# Shaping a nanobody to an NTF2-family protein

The target is a protein from Actinomycetota in the nuclear transport factor 2 (NTF2) family, possibly one domain of a longer chain. Its site combines hydrophobic side chains on strands and helices with loops rich in charged residues.

Target sequence: MTTITTAAPDVSSLVQGIEGRDGRAVAAWYAPDATLTVVDRNHPPSQPQVFTGTAQIAALLTDVCSREMTHEVRDLVVTPDRLAFTEHCTYADGTKVLCGTVATLSHGLITQQTALQVWDE

Starting nanobody (VHH) sequence: QVQLQESGGGLVQAGGSLRLSCAASGSLSSFMRMGWYRQAPGKEREFVAAILRRGSTNYADSVKGRFTISRDNAKNTVYLQMNSLKPEDTAVYYCAVIDGLYSRGEYWGQGTQVTVSS

Nothing here was tested at the bench: all structures and effects on binding are computed. Numbering runs sequentially along each chain rather than following an antibody scheme. Mutations are always in the binder, and each round is compared with the parent, the best design so far.

## CDR1 and the CDR3 loop

Problem: In round 1, binder M32 rests on target W119, R54 grazes target E121, and the G100 backbone hydrogen-bonds to target Y91. What does M32E/R54H/G100F do?

Solution: It is expected to hurt. No reliable pose emerges. A charge beside tryptophan or a ring replacing glycine could be responsible, but the three mutations cannot be separated.

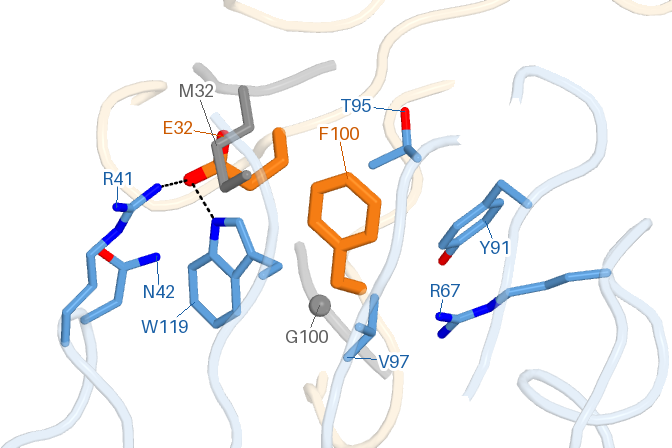
G100F and M32E near target Y91, V97 and W119, with old side chains in gray, new ones in orange and target residues in blue. Each close-up shows one of several predicted models, with close polar atoms joined by dashes; some don't hold up in repeat predictions, and the text doesn't count them.

Problem: Round 2 tries F31Y/R33F in CDR1. F31 has no lasting contact, while R33 forms a salt bridge with target D93. How does the pair fare?

Solution: It comes out ahead in the prediction and becomes the parent. Y31 lies against target N42, F33 meets target Y91, and binder Y37 gains a hydrogen bond to target D63. Together these probably outweigh the lost salt bridge.

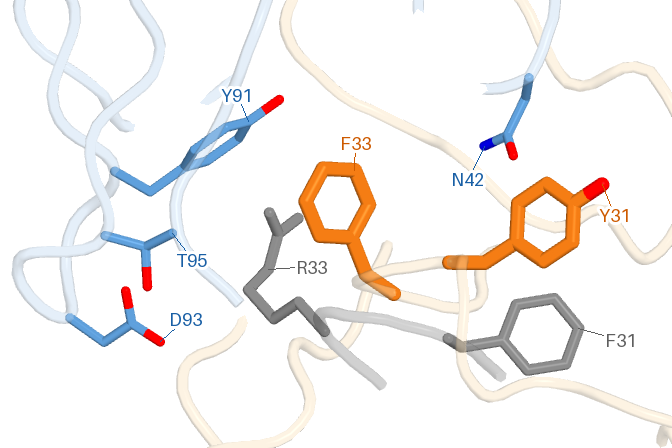
R33F and F31Y with target N42, Y91 and D93.

Problem: Binder F33 now leans on target Y91, and R54 on target D93. L101 contacts target V64, M69 and C89, with backbone hydrogen bonds to R67 and Q117. What follows from F33I/R54E/L101P in round 3?

Solution: The variant is predicted to bind far more weakly and has no dependable pose. Proline restricts the backbone and cannot donate a hydrogen bond, while glutamate might repel target D93. Either could contribute.

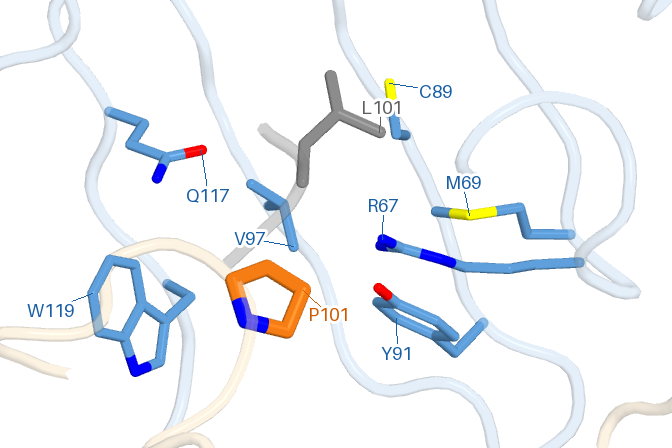
L101P, overlaid on the parent's pose, with target R67, M69, C89 and Q117.

Problem: Round 4 makes M32L/F33L/Y102D. M32 touches target T95, W119 and D120, and F33 touches Y91. Binder Y102 sits among target V38, L60, C99 and A115 and hydrogen-bonds to E87. What happens?

Solution: The modelled interaction gets much weaker, leaving the pose uncertain. Aspartate in a largely hydrophobic pocket, beside acidic E87, is a plausible cause, though it is not tested alone.

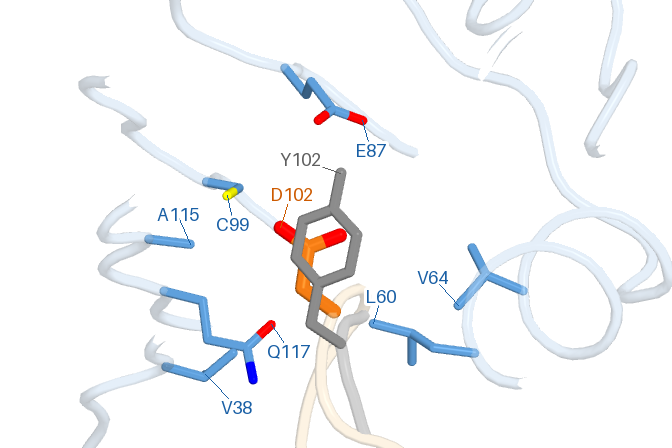
Y102D among target V38, L60, E87 and A115.

Problem: Binder F33 and the G100 backbone both engage target Y91, while binder Y59 brushes target S66. Where does F33M/Y59F/G100A land in round 5?

Solution: Far behind in the prediction, with no trustworthy pose. As in round 1, G100 gains a side chain, which casts suspicion on that position without isolating it.

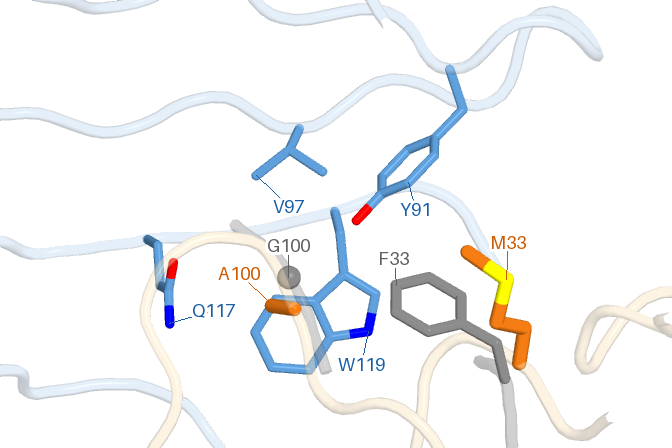
G100A and F33M near target Y91, V97 and W119.

Problem: Round 6 tests Y102R alone. How does arginine compare with the tyrosine that fills the pocket and hydrogen-bonds to target E87?

Solution: The swap is expected to hurt. R102 forms a salt bridge with E87 and still touches target V38 and L60, but loses C99, A115 and a backbone bond to Q49. Charge pairing apparently cannot replace the ring's fit.

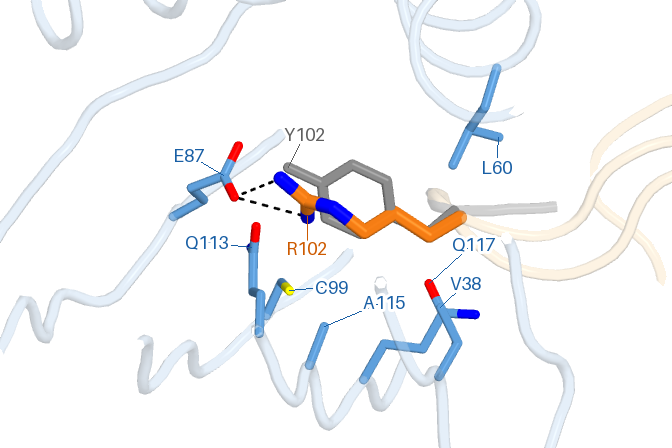
Y102R with target V38, L60, E87 and Q117.

Problem: Round 7 isolates F33L. What does removing the ring that lies on target Y91 do?

Solution: The prediction is essentially unchanged, and the parent stays. L33 touches target R67 instead. The ring seems dispensable, which points to M32L or Y102D as the trouble in round 4.

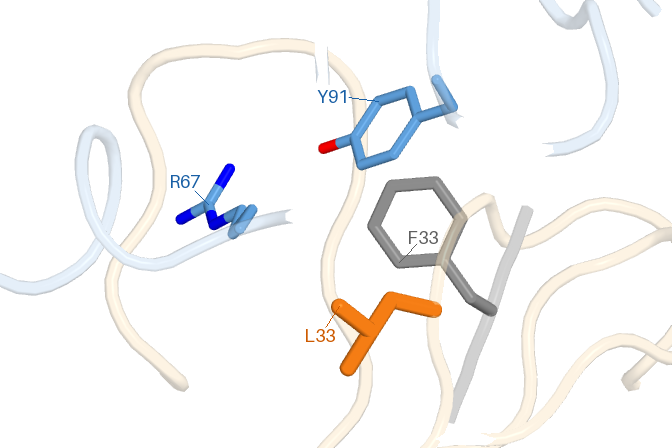
F33L with target R67 and Y91.

## CDR2 and the target's loops

Problem: Binder L52 contacts target Y91 and D93, L101 contacts V64, M69 and C89, and R104 lies along F51, A59 and L60. What does round 8's L52R/L101F/R104G bring?

Solution: This design is predicted to bind more tightly and takes over as parent. The pose shifts, and binder Y37 leaves target D63. R52 forms a salt bridge with target D93 and a hydrogen bond to T95. F101 extends its reach to target H71, V97 and C99, and the G104 backbone bonds to R67. Better charge matching and fuller packing may both contribute.

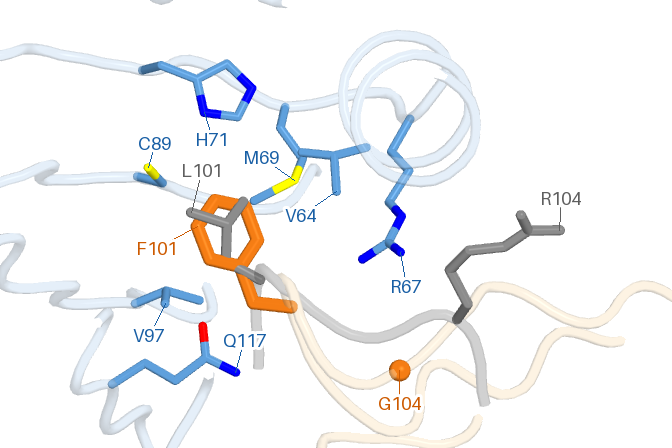
L101F and R104G with target V64, R67, M69, H71 and V97.

Problem: The backbone of binder G100 now hydrogen-bonds to target R67 and Y91. What is the effect of G100V in round 9?

Solution: The modelled interaction gets weaker. V100 touches target V97, Q117 and W119, but both backbone bonds vanish, and binder F101 loses its bond to R67 and contact with H71. The loop probably needs glycine's small size or flexibility, consistent with rounds 1 and 5.

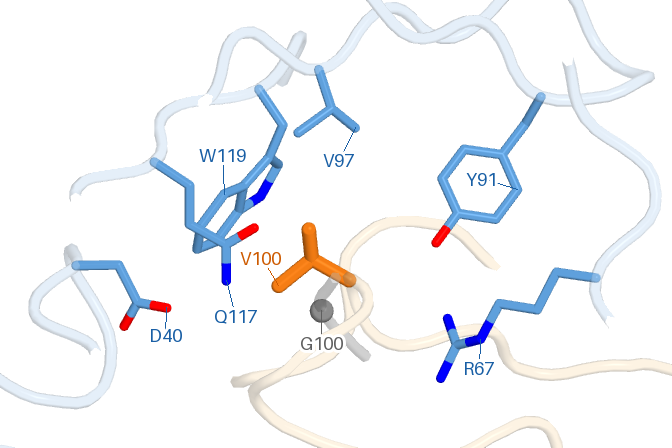
G100V with target R67, Y91, V97 and W119.

Problem: Binder F33 currently rests against target Y91, D93 and T95. How does F33S perform in round 10?

Solution: It is expected to help and is carried forward. S33 hydrogen-bonds to target D93, while binder R52 gains a salt bridge with target D120. In this pose, a small hydroxyl group seems to suit the acidic loop better than a ring.

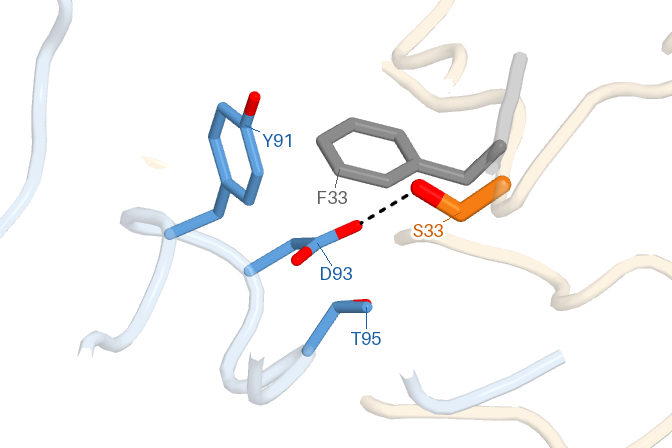
F33S beside target Y91, D93 and T95.

Problem: Binder R54 forms a salt bridge with target E121. What happens with R54A in round 11?

Solution: Predicted binding holds about level, so the parent is retained. A54 hardly reaches E121. The bridge apparently adds little, perhaps because water competes for charges at the chain's end.

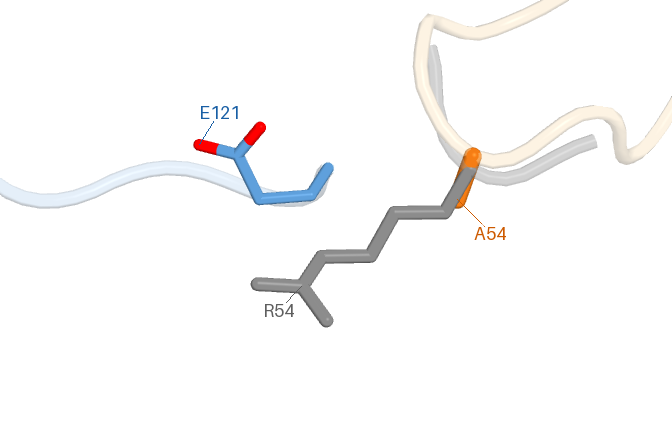
R54A near target E121.

Problem: Round 12 makes D99E/S103T. Binder D99 hydrogen-bonds to target N42, while S103 bonds to D40 and touches H43. Do these conservative mutations matter?

Solution: The pair comes out ahead in the prediction and forms the new parent. T103 hydrogen-bonds to target D40 and N42 and nestles against V38, H43 and Q49. E99 holds N42 through a backbone bond. Threonine's extra methyl plausibly improves the fit, though neither mutation is tested alone.

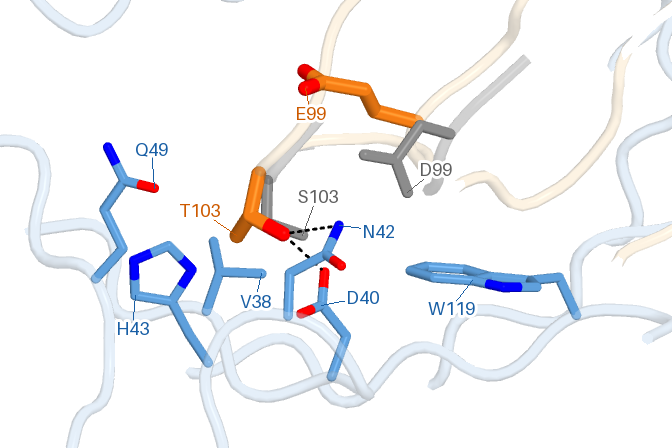
S103T and D99E with target V38, D40, N42, H43 and Q49.

## Around the target's E121 and Y91

Problem: Binder S30 has no stable contact, whereas R54 meets target E121 through a salt bridge and a backbone bond. What does S30Y/R54N do in round 13?

Solution: The variant is predicted to bind more weakly. Y30 finds no steady partner, and N54 only skims E121. Since alanine was tolerated at 54 in an earlier parent, the lost salt bridge is an incomplete explanation.

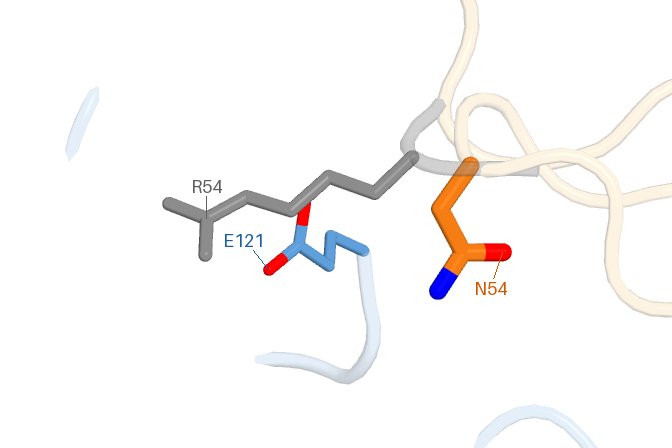
R54N near target E121.

Problem: Binder S56 lies just within reach of target E121. What comes of S56R in round 14?

Solution: The modelled interaction stays much the same, and the parent stands. R56 makes no persistent contact, and binder R52 loses its bond to target T95. Merely placing a positive charge near an acid seems insufficient.

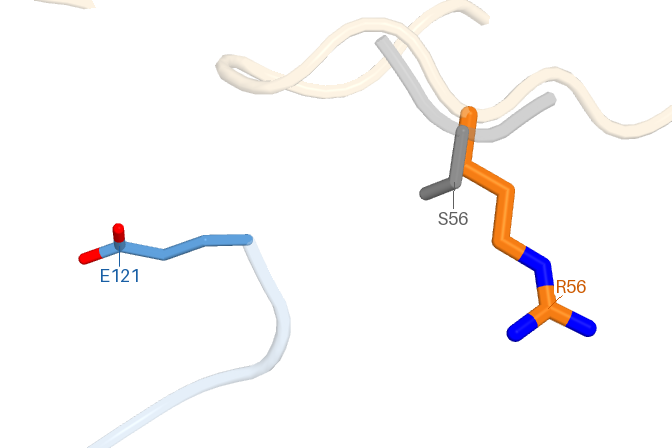
S56R with target E121.

Problem: Binder I98 packs against target Y91. How does the similarly branched threonine of I98T fare in round 15?

Solution: It is expected to hurt badly. T98 still touches Y91, but binder F101 loses target W119 and E99 loses its backbone bond to N42. The contacts hardly explain so large an effect; isoleucine's hydrophobic bulk may brace CDR3.

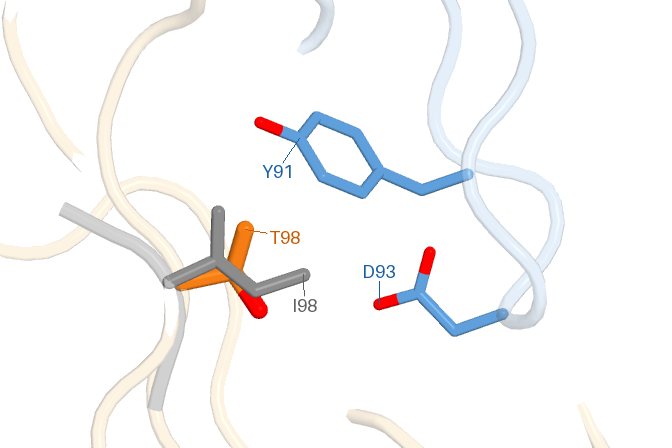
I98T beside target Y91 and D93.

Problem: Binder A50 sits against target D93, and E106 against target R67. What does round 16's A50Y/E106W produce?

Solution: The design falls far behind in the prediction, and no convincing pose is found. Either large ring might crowd the interface, and E106W also removes an acid beside arginine.

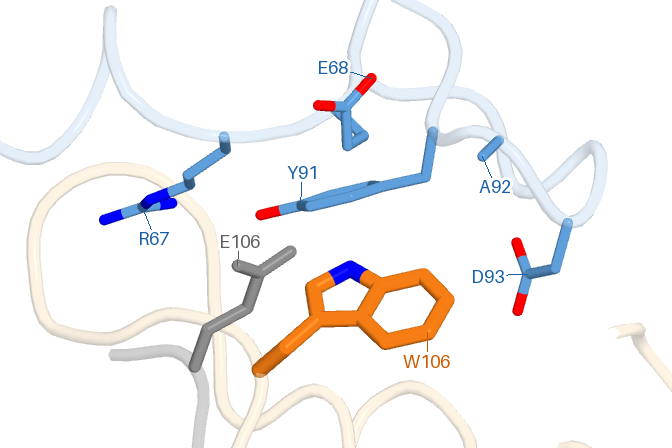
E106W near target R67, E68 and Y91.

Problem: Binder S29 glances off target R41, and G55 off target E121. What changes with S29N/G55V in round 17?

Solution: Predicted binding scarcely moves, so the parent remains. N29 has no steady contact and V55 stays marginal to E121. Both positions are probably too peripheral to matter much.

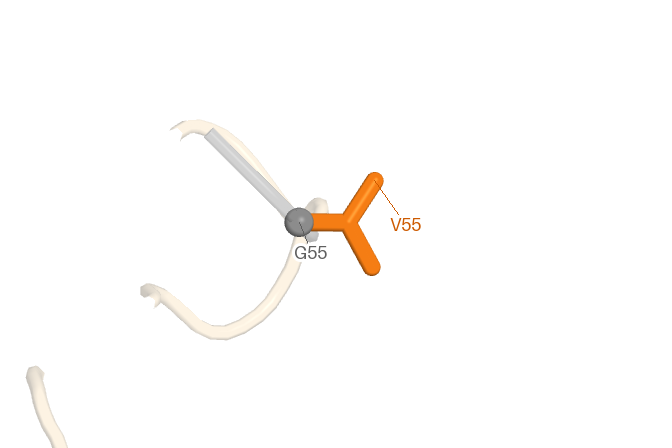
G55V, with no target residue close enough to be drawn.

Problem: Binder N58 hydrogen-bonds to the backbone of target D93, and F101 spans target V64, M69, H71, C89, V97, Q117 and W119. What results from N58D/F101L in round 18?

Solution: The modelled interaction gets weaker. D58 loses the hydrogen bond and brings like charge toward D93. L101 gains target Y91 but gives up V64, H71, C89 and W119. Either loss could account for the result.

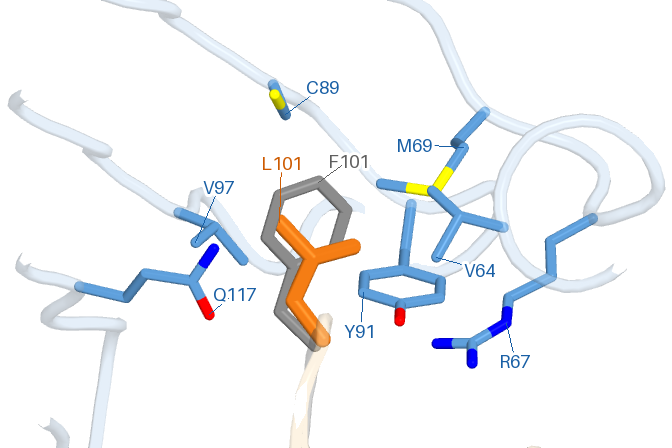
F101L with target V64, M69, C89, Y91 and V97.

## What this target wants

The best design is the one from round 12, carrying F31Y/R33S/L52R/D99E/L101F/S103T/R104G. It is predicted to bind far more tightly than the start, with a confidently modelled interface.

Its sequence: QVQLQESGGGLVQAGGSLRLSCAASGSLSSYMSMGWYRQAPGKEREFVAAIRRRGSTNYADSVKGRFTISRDNAKNTVYLQMNSLKPEDTAVYYCAVIEGFYTGGEYWGQGTQVTVSS

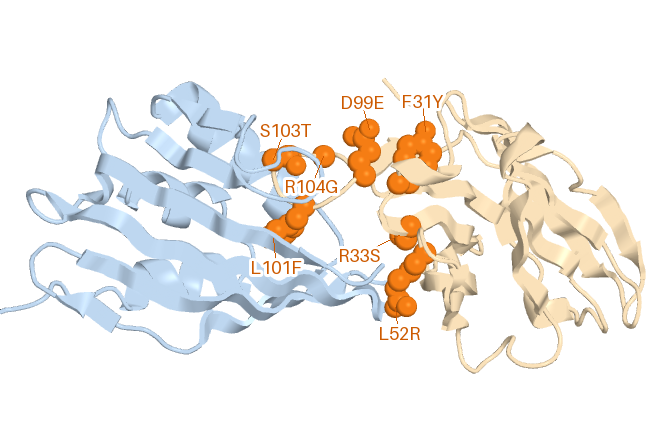
The final complex, with the target pale blue, the binder pale orange and side chains that differ from the start as orange spheres.

The predictions favor a CDR3 built around two aromatic rings: F101 against target V64, M69, H71 and W119, and Y102 against target L36, V38 and L60. Beside them, they favor hydrophobic I98 on target Y91 and glycine at 100. T103, which bonds to target D40 and N42, and G104, whose backbone meets R67, also belong to the preferred loop, though each arrived with other mutations.

Toward the target's acidic loops, the predictions favor hydrogen-bond donors and well-placed positive charge: S33 and N58 at D93, and R52 at T95 and D120. Binder M32 adds hydrophobic contact with target Y91 and W119, while positions 29, 55 and 56 appear to offer little.

The clearest mutations to avoid, according to the predictions, are threonine at 98, valine at 100 and arginine at 102. Combinations that put proline at 101, acids at 32, 54, 58 or 102, or large rings at 50 and 106 are also disfavored, with the individual blame unresolved.